# Substitutions in a nanobody against an Arabidopsis glycosyltransferase

An arginine projecting from a strongly basic helix marks the nanobody site on glycosyltransferase family protein 64 C3 of Arabidopsis thaliana. All structures and effects on binding described here are computed, not measured.

Target sequence: DPDPCDATNQREFQKLRSDQITVLINGYSEYRIPLLQTIVASYSSSSIVSSILVLWGNPSTPDQLLDQLYQNLTQYSPGSASISLIQQSSSSLNARFLPRSSVDTRAVLICDDDVEIDQRSLEFAFSVWKSNPDRLVGTFVRSHGFDLQGKEWIYTVHPDKYSIVLTKFMMMKQDYLFEYSCKGGVEMEEMRMIVDQMRNCEDILMNFVAADRLRAGPIMVGAERVRDWGDARNEEVEERVRDVGLSSRRVEHRKRRGNCIREFHRVMGKMPLMYSYGKVVNSVGEQGLCRKAGKLVFCDRD

Starting nanobody: QVQLQESGGGLVQPGGSLRLSCAASGFTFSDYWMSWVRQAPGEGREWVSEISGSGGYTYYADSVKGRFTIARDNVKNTLYLLMDSLKSDDTAVYYCARELYYDSSGEGYFDYWGQGTQVTVSS

Numbering is sequential along each chain and follows no antibody scheme. The arginine, target R256, initially touches binder W33, Y59 and Y102 and, like target R249, forms salt bridges with binder E50 and E99. Each mutant is made from, and compared with, the incumbent, the best design so far.

## E50A

Introduced into CDR2, E50A improves predicted affinity. The glutamate's salt bridges to target R249 and R256 disappear, and alanine only grazes target E252 and R256. These contacts do not explain the gain. The mutant becomes the incumbent.

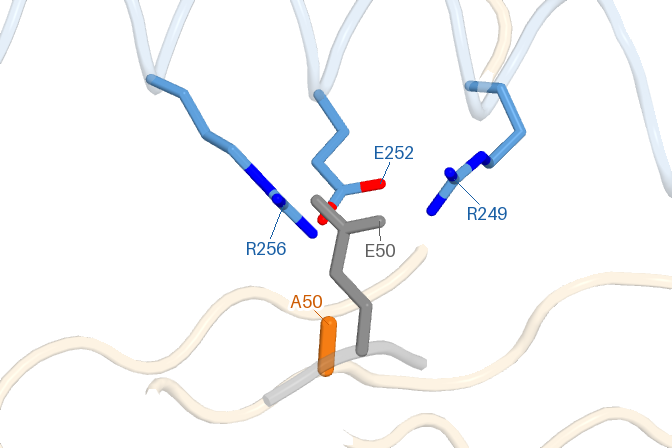
E50A, with the old side chain gray, the new one orange, and target R249, E252 and R256 blue. These views use one predicted model apiece and draw its polar contacts as dashes; the text counts only contacts that most of the models share.

## A50D+Y109F

Following A50D+Y109F, the nanobody is expected to bind slightly more tightly. Aspartate restores the bridges to target R249 and R256 on a shorter side chain than glutamate, although it lies against acidic target E252. In CDR3, F109 rests on target R32 and R242, where tyrosine made only marginal contact. Either substitution could be responsible, and both are kept.

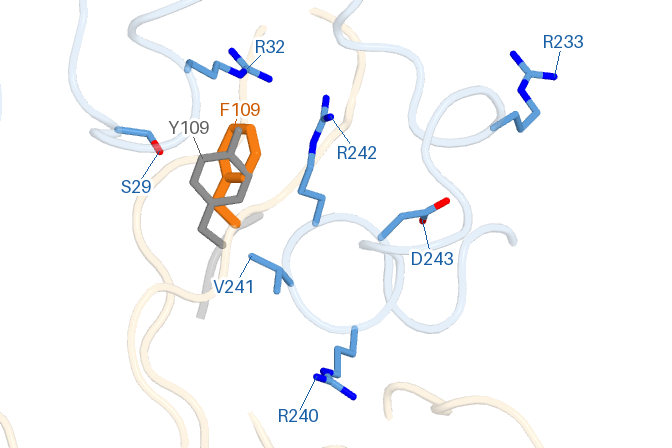
Y109F beside target R32, R242 and D243.

## F109Y+F110M

The modelled interface after F109Y+F110M is slightly less stable. Y109 adds hydrogen bonds to target R32 and R242, while binder position 110 trades target R249 for V244. Binder D50 also loses its bridge to R249, so a looser hold on that arginine may contribute. The incumbent stands.

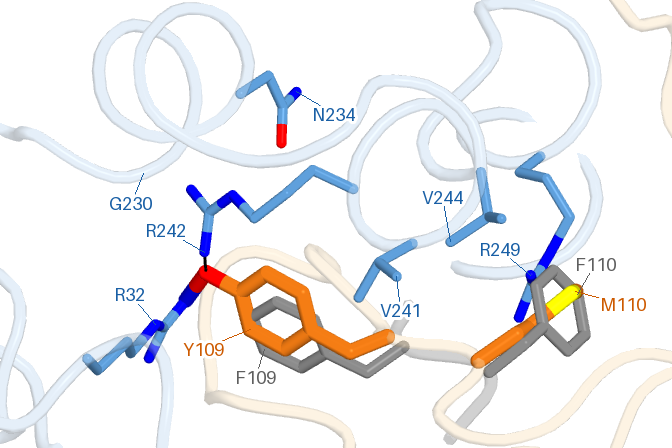
F109Y+F110M with target R32, R242, V244 and R249.

## S104R+F109Y

Placed in CDR3, S104R+F109Y leaves predicted affinity about the same. Serine touches target L166, whereas arginine also hydrogen-bonds to target T167 and pairs with E202 and D203. Repulsion from target R96 and R257 may cancel those gains. Y109 moves to target S29, and neither substitution is kept.

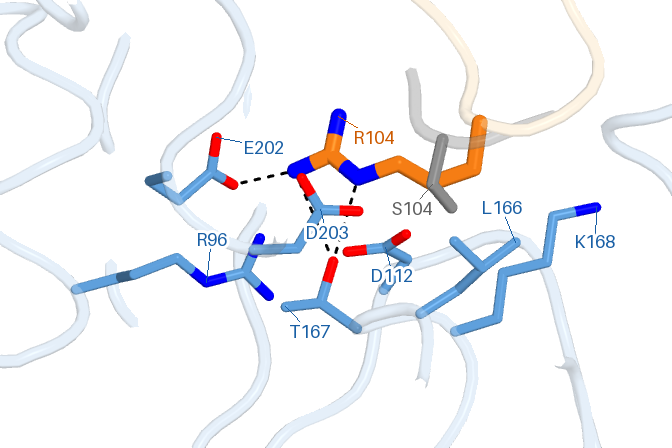
S104R among target R96, L166, T167, E202 and D203.

## Y101E+F109Y

With Y101E+F109Y, the nanobody is predicted to bind less tightly. Binder position 101 exchanges ring contacts with target Y28 and L93 for contact with R199 and a salt bridge to R256, and Y109 again meets target S29. The pose shifts, and binder D50, E99 and Y102 lose their bonds to target R249, which may outweigh the new bridge. The mutant is dropped.

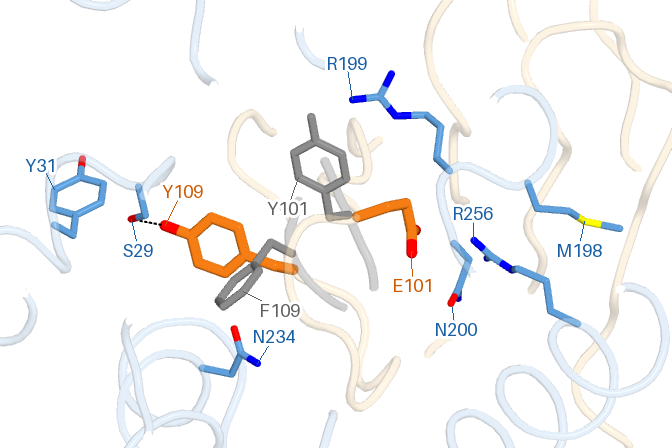
Y101E+F109Y near target S29, R199 and R256.

## S35A+F109Y

The interface after S35A+F109Y is computed to be less stable. In CDR1, S35 brushes target R249, while alanine has no consistent partner. Y109 hydrogen-bonds to target R32, D114 and the V244 backbone, but binder D31 and Y59 lose contact with target R199 and K255, respectively. The cost cannot be assigned to either substitution, and both are discarded.

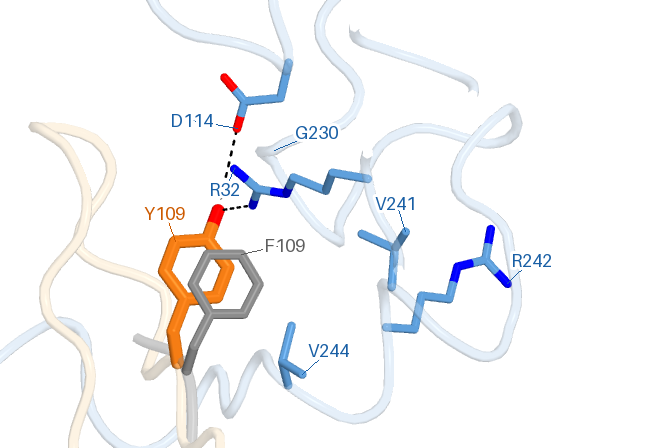
F109Y with target R32, D114 and V244.

## E107W+F109Y

Introduced together, E107W+F109Y roughly conserves predicted affinity. Tryptophan replaces a charge repulsion with a hydrogen bond at target D231 and spreads over A232, R233, L246 and R250. Y109 moves from target R32 and R242 toward G230 and D243. In the altered pose binder Y102 releases target R249, possibly offsetting the added surface. The incumbent is unchanged.

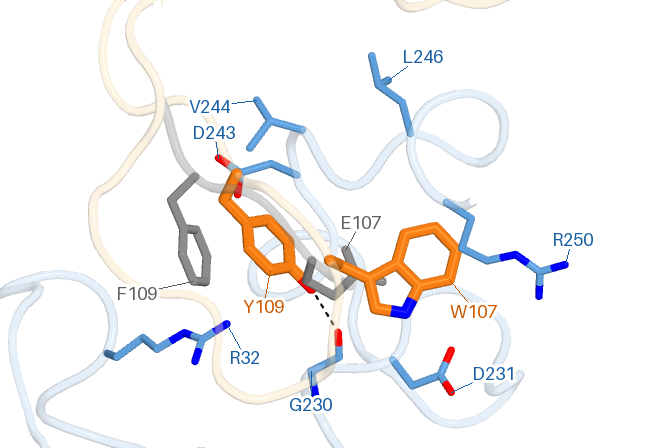
E107W+F109Y with target G230, D231, D243, L246 and R250.

## D103S+F109Y

Following D103S+F109Y, slightly tighter binding is predicted. In CDR3, D103 pairs with target R32 but sits near acidic target D114. Serine gives up both interactions and only skims target D112 and D114, so a neutral residue may suit this acidic patch. Y109 hydrogen-bonds to target R32 and the G230 backbone. Both substitutions carry forward.

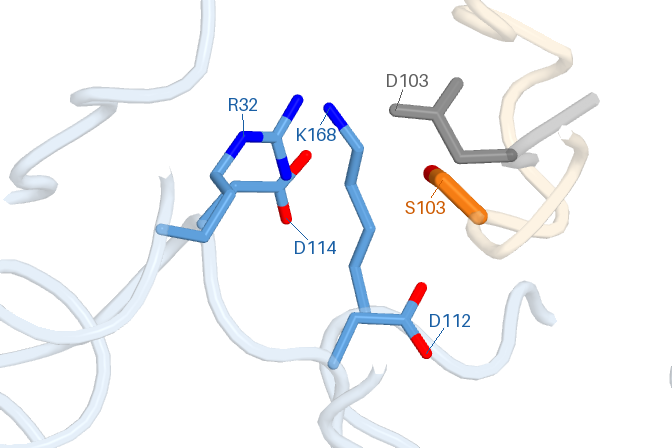
D103S near target R32, D112 and D114.

## S103D+E107D+G108A

The modelled interface after S103D+E107D+G108A is far less stable. Both aspartates replace faint contacts with salt bridges to target R32, and A108 touches target R249 where glycine had no steady partner. Binder L100 and F110 lose target Y28 and R249, respectively. Crowded negative charge or a stiffer loop could be at fault. The mutant is rejected.

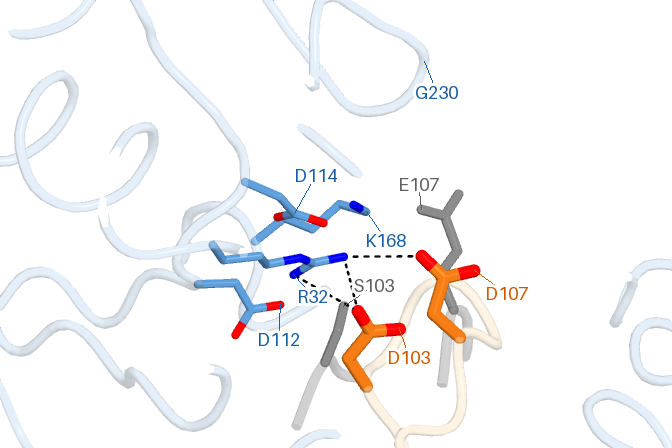
S103D+E107D with target R32, D114 and G230.

## S103D

On its own, S103D lowers predicted affinity. Aspartate regains the bridge to target R32 but again approaches target D114, and binder W33 loses its hydrogen bond to the target M198 backbone. This isolated change suggests that the bridge does not repay the cost of placing an acid here. S103 stays.

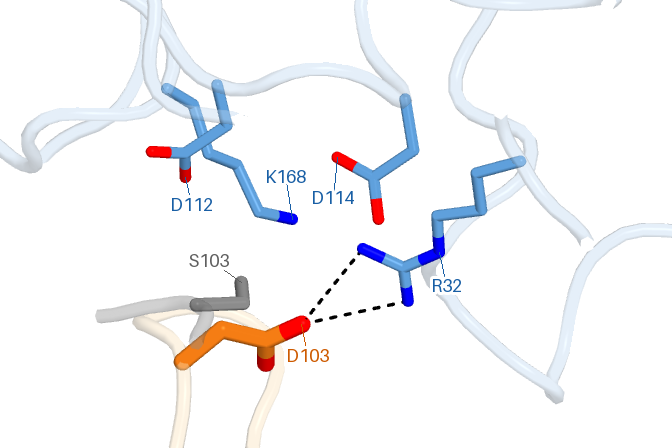
S103D beside target R32, D112 and D114.

## Y101R+S103D

After Y101R+S103D, the nanobody is expected to bind about as tightly as the incumbent. Y101 only grazes target L93 and R199, whereas arginine lies against target Y28, though near positive R96. D103 behaves as before, and binder Y102 regains target R249. Since S103D alone is unfavorable, Y101R appears to compensate, but the pair is not adopted.

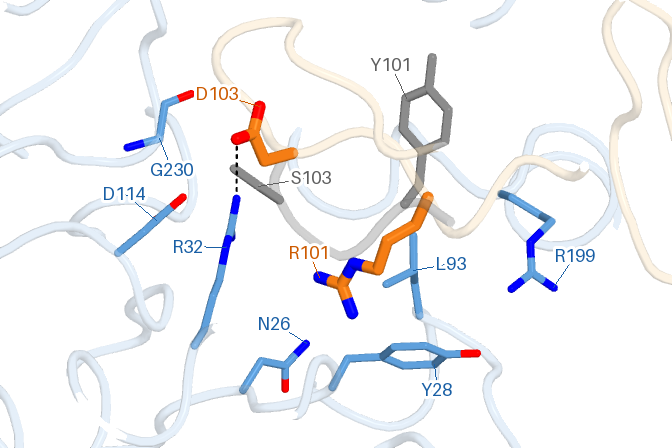
Y101R+S103D with target Y28, R32, L93, D114 and R199.

## G53W+S103D

The interface after G53W+S103D is predicted to be less stable. In CDR2, tryptophan reaches target Q197 and M198, which glycine does not. However, the pose moves, and binder W33 loses its hydrogen bond to target M198 and its contact with R199. D103, again near target R32 and D114, could account for the decline alone. Neither substitution is retained.

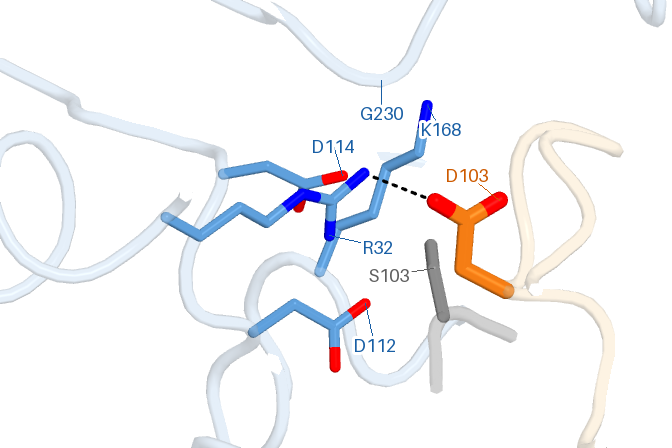
S103D near target R32, D114 and K168.

## Y59F+S104G

Introduced into the binder, Y59F+S104G raises predicted affinity. In CDR2, F59 stays against target K255 and R256, leaves E252, and touches N259 without the former hydrogen bond. G104 gives up serine's bond to target T167, but its backbone bonds to target E202 as well as R257, perhaps through glycine's flexibility. Binder Y57 also engages target Q197. This mutant becomes the incumbent.

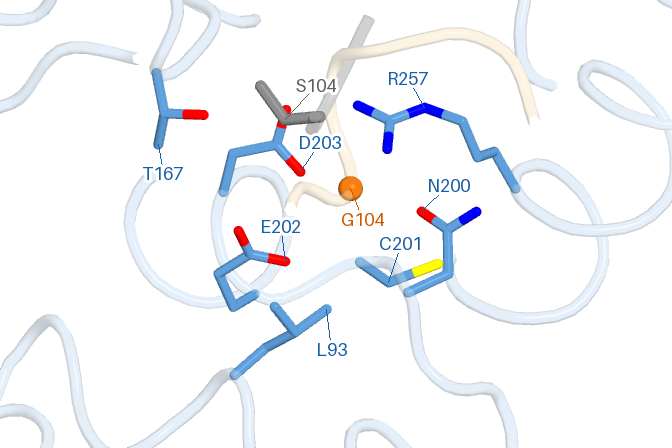
S104G with target T167, E202 and R257.

## F59Y+S103D+G104T

Following F59Y+S103D+G104T, weaker binding is expected. Y59 recovers its bond to target N259, and D103 swaps a hydrogen bond to target D112 for the R32 bridge near D114. T104 meets target D112 and D203 but lacks glycine's backbone bonds. The pose shifts, no single cause can be isolated, and the incumbent holds.

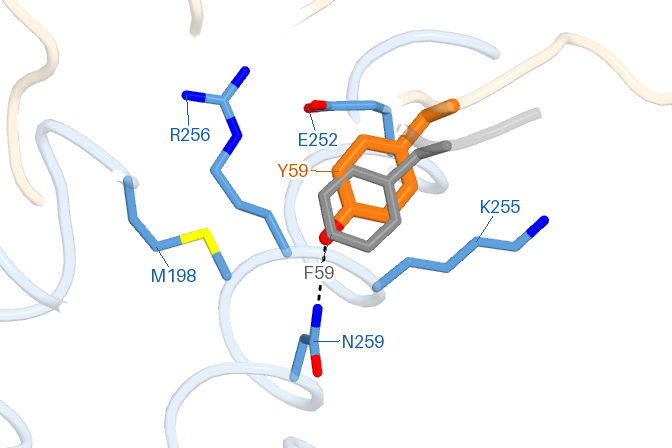
F59Y beside target E252, K255, R256 and N259.

## F59Y+S103Q+G104S

The computed interface after F59Y+S103Q+G104S is less stable. Y59 again bonds to target N259, but Q103 loses target D112 and only brushes R249, while S104 makes no lasting contact. The backbone of binder G108 also releases target R249. A less firmly anchored CDR3 may contribute, and the mutant is set aside.

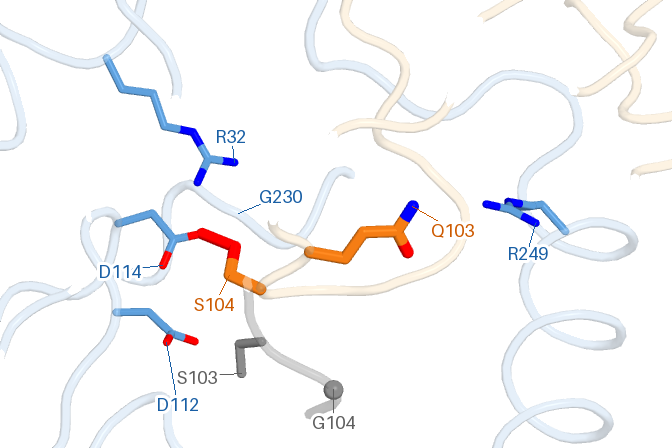
S103Q+G104S near target D112, D114 and R249, with the old binder overlaid on the new pose.

## F59Y

Made alone, F59Y reduces predicted affinity. Tyrosine adds a hydrogen bond to target N259 and contact with E252, yet the pose moves, separating binder Y57 from target Q197 and breaking the bridge from binder D62 to target K255. Accommodating the hydroxyl seems to cost more than its bond returns. F59 stays.

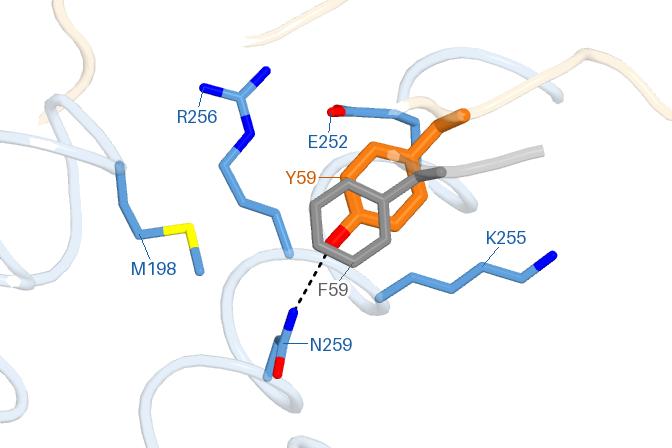
F59Y with target E252, K255, R256 and N259.

## S105D+G106K+Y109W

With S105D+G106K+Y109W, the nanobody is predicted to bind about as tightly as before. In a shifted pose, binder position 105 leaves target D112, L166 and T167 to pair with R32. K106 gains contacts that glycine lacks but approaches positive target R142 and K168. Position 109 leaves target R32 for V244, S248, R249 and E252. The exchanges appear to balance, and none is kept.

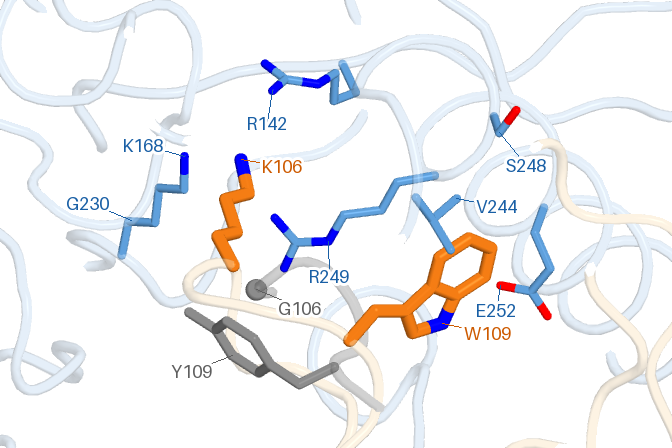
G106K+Y109W near target R142, K168, V244 and R249, with the old binder overlaid on the new pose.

## The final design and what the predictions favor

The best design carries E50D+Y59F+D103S+S104G. Its interface is modelled with confidence, and its predicted binding is far better than that of the starting nanobody.

Final sequence: QVQLQESGGGLVQPGGSLRLSCAASGFTFSDYWMSWVRQAPGEGREWVSDISGSGGYTFYADSVKGRFTIARDNVKNTLYLLMDSLKSDDTAVYYCARELYYSGSGEGYFDYWGQGTQVTVSS

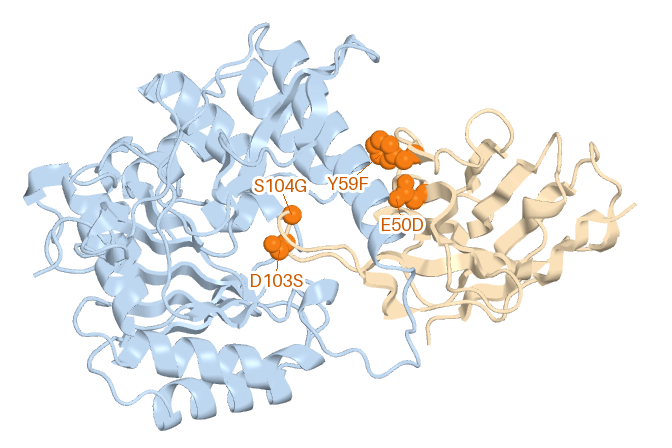
The final complex, with the target pale blue, the binder pale orange, and side chains that differ from the start as orange spheres.

Along the target's basic helix, the predictions favor aromatic surface supported by acids. Binder W33, W47 and F59 cover target K255 and R256, binder D50 and E99 pair with R256, and binder D62 pairs with K255. Position 50 fares better with a side chain shorter than glutamate, and position 59 with phenylalanine than tyrosine. Nearby, binder W33 and Y57 hold target Q197 and M198.

In CDR3, the favored arrangement sets L100, Y102 and Y109 against target Y28 and R32, while small, neutral S103, G104 and S105 hydrogen-bond within the acidic region around target D112 and E202. The predictions argue against an acid at binder position 103, a hydroxyl on the ring at 59, and new bulk or salt bridges that come at the expense of existing contacts.